The target was an HPt domain-containing protein from Photobacterium.

Target sequence: MINYAAFSESMDNDEDMMSMIVELYSAEHGDDVARIKELYANNDMETLFQTVHSLKGVLLTLCEEQATMQLEAIEVLCKNGNKPAAPMIDQVLVEIEKVNQQVTTLPIAN

Starting minibinder: GKKYRITIIARDKDGKTSPVELTPEEQRGFARIAAVNPDLDAAKDVIAEVYNRYLAEPEQRDAKPDVTITELN

Folding the sequences together gives this model.
């Protein structure tokens, strides 16, 4: 989940920039659970790598603490040409779903 | 912590480049994205996405801008 206190502190409470980053997440990554499921089911490891990499970058900026570690492990496997195990995918999707629910409740969210 | 300067070179649909003049507020906000991100390549991508979505001219949105992050100190 997003550590909102850490995010706010790191951004020096720049509400305009923080709002833009949260909106970017919702607009570009709001469907990532479904996208990752489909890419994994279709064995599209190259696109899965790119999707995971992009998602990790935005979540790191949001100071997310759980999905980011799991995405890094998946990303390393994909980069080395290895397919992540299905439980690893299922676990990260649980954490991403928590982030998606959290984002709708953040103080900066419109 | 470390301080950064953000430089953005926009591209239009014809590949023509132009430097972006960031306001001081935009410069500070983008510098904070660099400072919070442990991977500067990831920070460049986030800055490029924010720029294209919220700041870029319509003719520049189809191409990825060049983002440079320069450490100051």

All structures and binding effects here are model predictions, and experiments might show something different.

The first candidate was V46L+R53E, both in the binder's second helix. V46 had rested against target V58, while R53 lay on target L24 and formed a salt bridge with E28. Predicted binding strength was lower than for the starting design, which remained the parent sequence. L46 shifted onto target T61, and binder N37 gained a hydrogen bond to the target's G57 backbone. E53 sat near target E28, so attraction turning into repulsion was the likely cost.

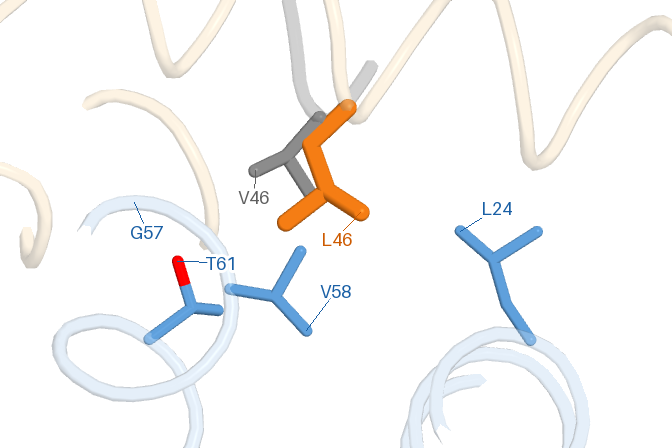
V46L near target L24, G57, V58 and T61, with the old side chain gray, the new one orange and target residues blue. Dashes in these pictures mark polar contacts in a single prediction; the description keeps to bonds found in a majority of the models.

Next came R32Y+V46N. R32, in the first helix, had contacted target M11 and formed salt bridges with D12 and D14; V46 had touched target V58. This candidate was modelled as a far weaker binder than the parent sequence. It could not be placed reliably on the target, but losing the charge pairs and making a hydrophobic contact polar were both plausible causes.

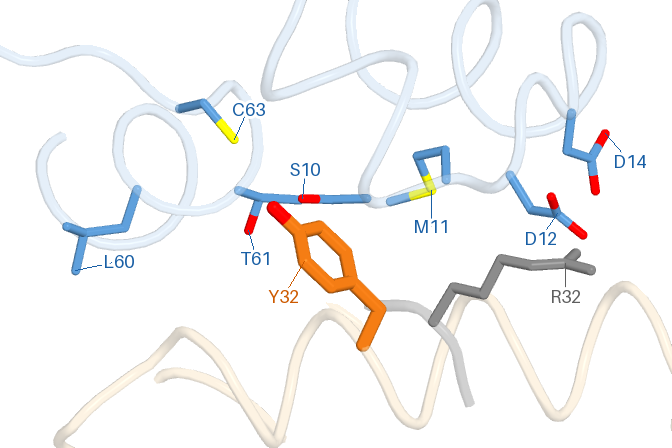
R32Y beside target M11, D12 and D14.

E25R+F30I changed the first helix, where E25 had no consistent partner and F30 lay against target M17. The computed effect on binding was negative. R25 formed salt bridges with target D14 and D16, and binder D45 and E49 gained hydrogen bonds to target H53 and S54, but I30 only grazed M17. The new polar contacts perhaps could not replace an aromatic ring packed against methionine.

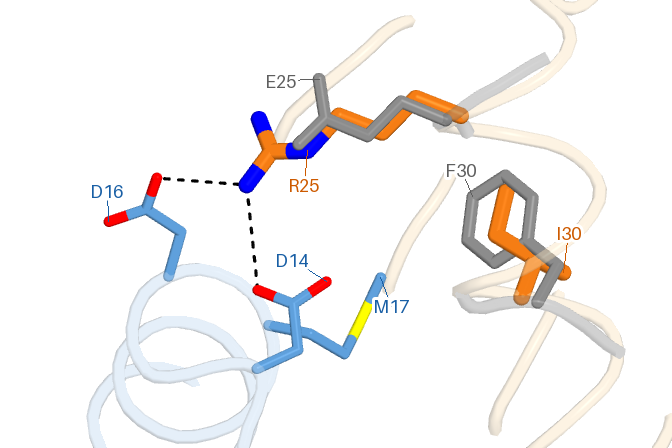
E25R+F30I with target D14, D16 and M17.

R32T+N37Y replaced the arginine paired with target D12 and D14, and the loop asparagine that hydrogen-bonded to target T61. Predicted binding fell far below that of the parent sequence. No dependable bound structure emerged. Threonine could not supply arginine's charge or reach, and tyrosine may have been too bulky for the loop site.

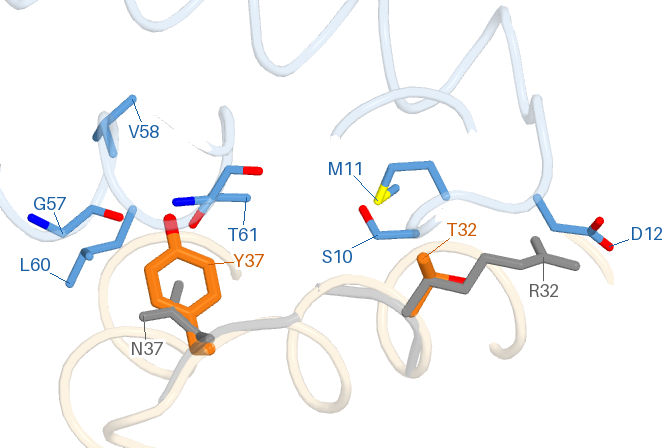
R32T+N37Y laid onto the earlier design's pose, near target M11, D12, L60 and T61.

In V46E+Y54V, the outgoing valine had touched target V58, and the tyrosine had covered target M20 while hydrogen-bonding to E23. The candidate was expected to be a much weaker binder than the parent sequence. Its placement was uncertain. A charge facing nonpolar residues and the loss of a broad ring could each have contributed.

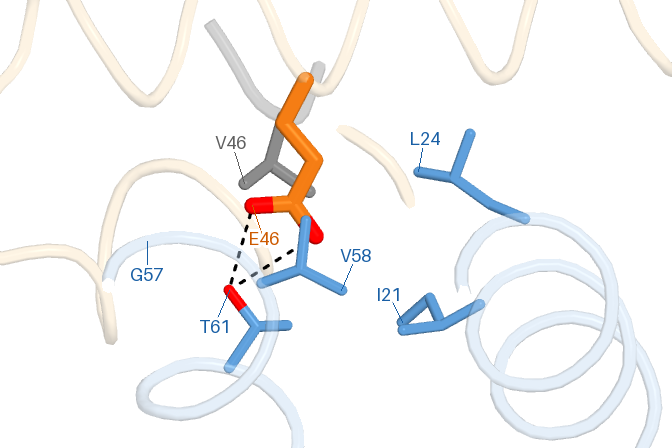
V46E among target I21, L24, V58 and T61.

V46L+V50L enlarged two second-helix valines, which had contacted target V58 and M20 respectively. The predicted effect on binding was roughly neutral, and neither swap was kept. L46 reached target L24, V58 and T61, and L50 reached target M20, I21 and L24, while binder E49 lost its contact with L24. The hydrophobic patch apparently had room for leucines without rewarding them.

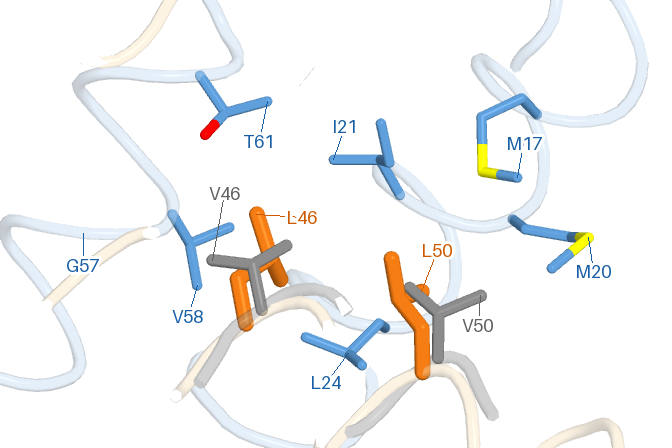
V46L+V50L facing target M20, I21, L24, V58 and T61.

V46L+A63L combined the same swap opposite target V58 with one at a loop alanine that had no regular target contact. Modelled binding strength seemed level with the parent sequence, which was retained. L46 again spanned target L24, V58 and T61, and L63 found no partner. This tolerance of leucine pointed further to R53E as the liability in the first candidate.

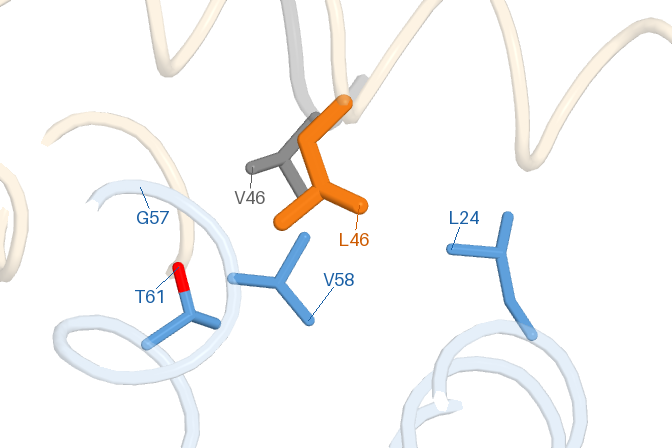
V46L with target L24, G57, V58 and T61.

N37Y+V50I altered the binder's hydrogen-bond partner for target T61 and the valine lying on target M20. The candidate was predicted to bind far more weakly than the parent sequence. There was no trustworthy complex to inspect. Both candidates containing N37Y had fared badly, suggesting that this loop position needed a small polar residue, although the swap was never tested alone.

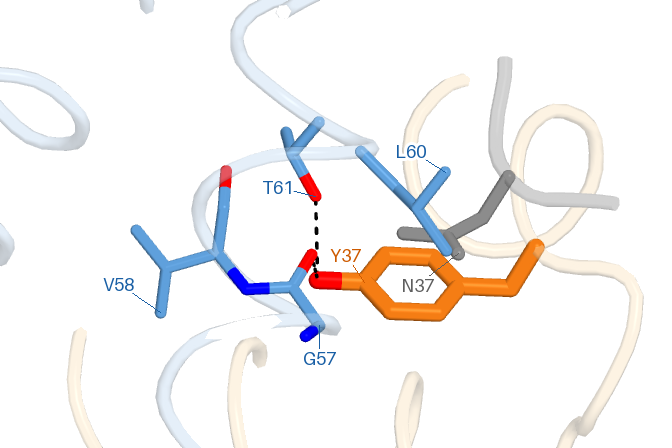
N37Y near target G57, V58, L60 and T61.

In E49Q+E59G, E49 had leaned on target L24, while loop residue E59 had no lasting contact. The computed effect on binding was positive, and the candidate became the parent sequence. Q49 still touched L24, G59 remained unengaged, and binder N37 gained a hydrogen bond to the target's G57 backbone. That bond had also appeared without any improvement, so the contacts did not clearly explain the gain.

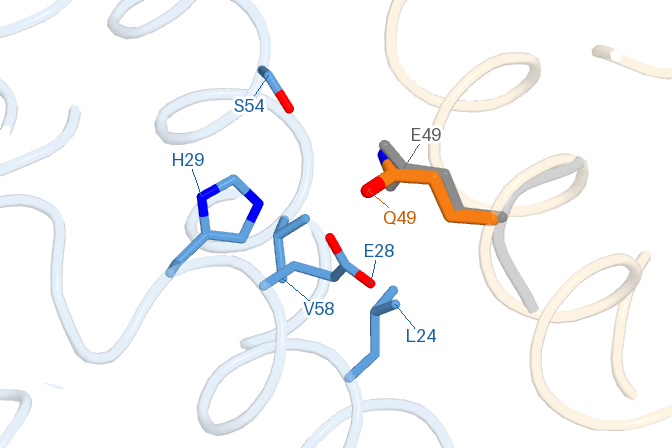
E49Q beside target L24, E28, H29, S54 and V58.

T7E+E26Q changed a first-strand threonine with no steady partner and a first-helix glutamate that only brushed target M17. Predicted binding strength was higher than for the parent sequence, and both swaps were carried forward. Neither new residue added a contact. Elsewhere, binder V46 reached target T61, R53 reached target A27, and Y54 traded a hydrogen bond for packing at target E23, while the bond from binder N37 to target G57 disappeared. These indirect shifts left the cause unclear.

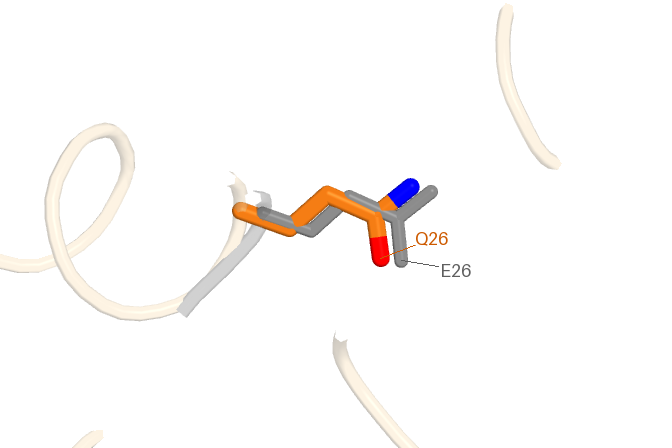
E26Q, with no target residue close enough to be drawn.

A42Y+Q49D followed, both in the second helix. A42 had scarcely reached target G57, and Q49 had rested on target L24. The candidate was modelled as a stronger binder and became the parent sequence. Y42 lay across target H53, K56, G57 and L60 and hydrogen-bonded to K56 and E75. D49 kept the L24 contact, and binder I33 picked up target M11. The tyrosine was the likelier contributor, since its ring could fill the space over a glycine while its hydroxyl reached polar partners.

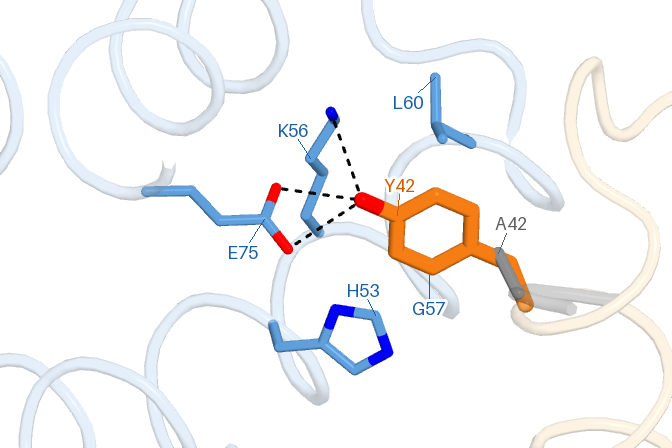
A42Y against target H53, K56, G57, L60 and E75.

D49Q+N52Q restored glutamine opposite target L24 and lengthened a second-helix asparagine that had no stable contact. The expected effect on binding was about neutral, so the parent sequence stayed. Q49 touched L24, Q52 found no partner, and binder R53 added packing against target E28. Aspartate and glutamine seemed interchangeable at position 49, which supported A42Y as the source of the preceding gain.

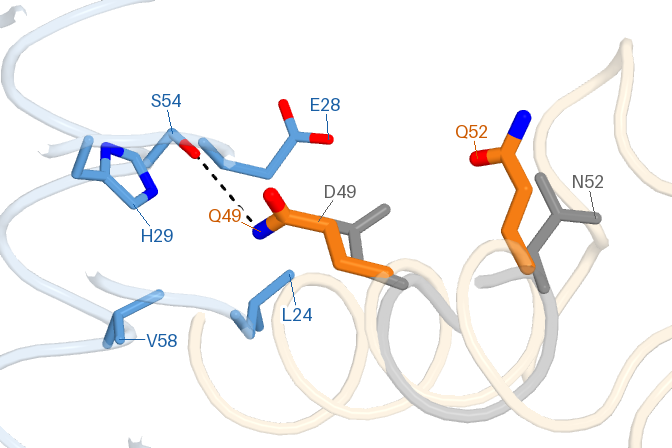
D49Q+N52Q near target L24, E28, H29, S54 and V58.

In E25Y+R32S, E25 had just skimmed target D14, whereas R32 had packed against target M11 and paired with D12 and D14. Computed binding strength was far lower than for the parent sequence. Y25 remained marginal, and S32 kept only the M11 contact. Binder I33 and Y54 also lost their holds on target M11 and E23. The missing salt bridges were the probable cause, consistent with the large predicted loss in every candidate that replaced R32.

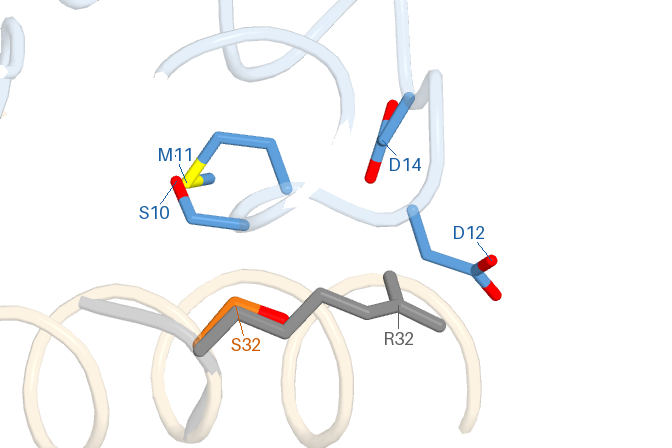
R32S with target S10, M11, D12 and D14.

Y42A+D49E removed the ring spanning target H53, K56, G57 and L60 and extended the acid lying on target L24. This variant of the parent sequence was predicted to be a much weaker binder. A42 hardly met G57, the hydrogen bonds to target K56 and E75 were gone, and binder I33 left target M11. E49 still touched L24 but brought its charge near target E28, so repulsion probably compounded the lost packing.

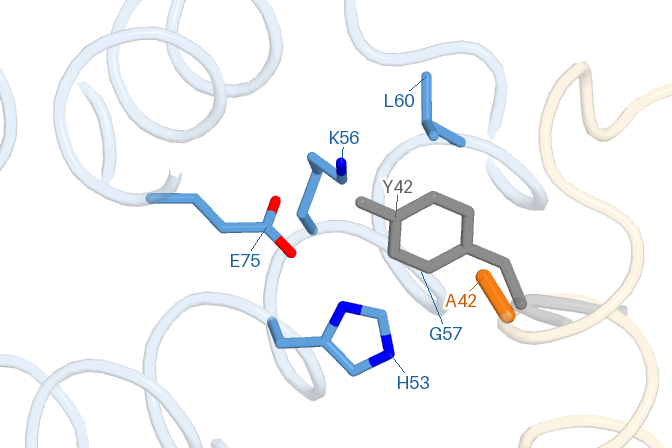
Y42A beside target H53, K56, G57, L60 and E75.

Y42A+V50L removed the same tyrosine while enlarging the valine on target M20. The modelled effect on binding was negative. A42 made only glancing contact with target H53 and G57, while L50 spread over target M20, I21 and L24. The extra leucine packing apparently could not make up for the tyrosine, though the drop was smaller than with Y42A+D49E.

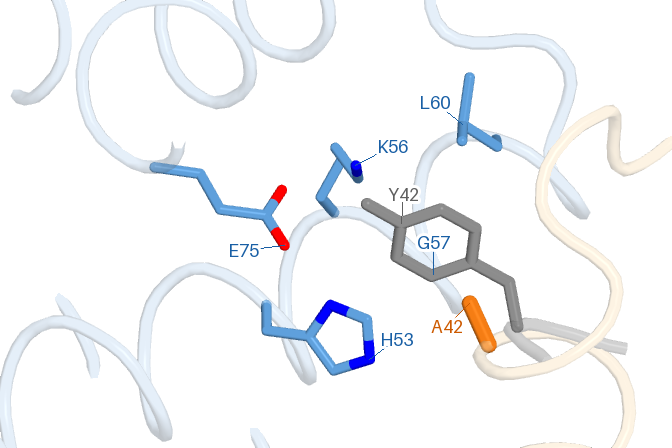
Y42A opposite target H53, K56, G57, L60 and E75.

I33V+Y54F trimmed two interface residues. I33 had contacted target M11, M17, I21 and T61; Y54 had covered target M20, E23 and L24 and hydrogen-bonded to the backbone of the latter two. Predicted binding strength was about level with the parent sequence, and the swaps were not kept. V33 retained M11 and T61, while F54 preserved the ring's packing without the hydrogen bonds. The ring therefore seemed to matter more than its hydroxyl.

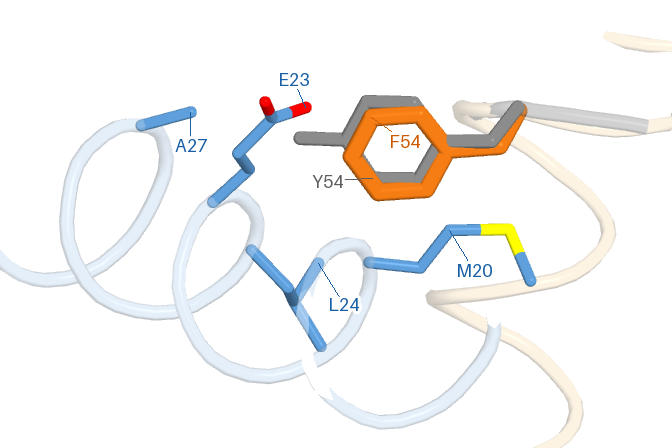
Y54F over target M20, E23, L24 and A27.

The best design overall was the one produced by A42Y+Q49D, carrying T7E+E26Q+A42Y+E49D+E59G relative to the start. It was predicted to bind far better than the starting design, with a confidently modelled interface.

Final sequence: GKKYRIEIIARDKDGKTSPVELTPEQQRGFARIAAVNPDLDYAKDVIADVYNRYLAEPGQRDAKPDVTITELN

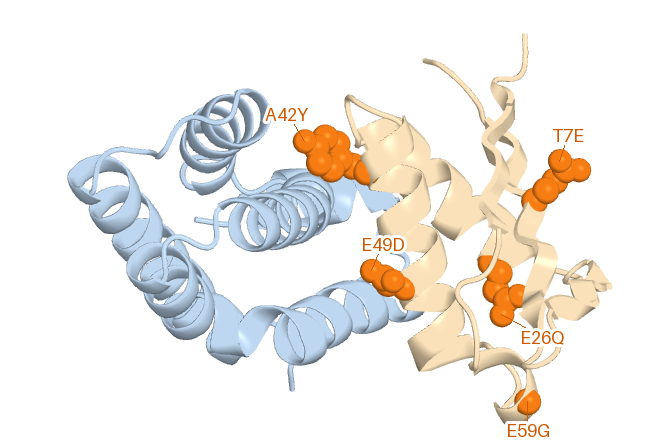
The whole final complex, with the target pale blue, the binder pale orange and side chains that differ from the start as orange spheres.

The predictions favored a hydrophobic binder face flanked by arginines, with R32 pairing with target D12 and D14, and R53 with target E28. Between them, binder F30, I33, V46 and V50 covered target M11, M17, M20, I21, V58 and T61. Tyrosine was favored at binder position 42, packing over target G57 and bonding to K56 and E75. Binder N37 supplied a compact hydrogen-bond partner for target T61, and position 54 suited an aromatic ring against target M20. Conservative changes appeared tolerable, including valine at 33, leucine at 46 and 50, phenylalanine at 54, and either aspartate or glutamine at 49.

Because swaps came in pairs, individual liabilities remained inferences. On that basis, the predictions argued against removing binder R32 or Y42, losing the rings at 30 or 54, placing tyrosine at 37, making 46 polar or charged, and putting glutamate at 49 or 53 beside target E28.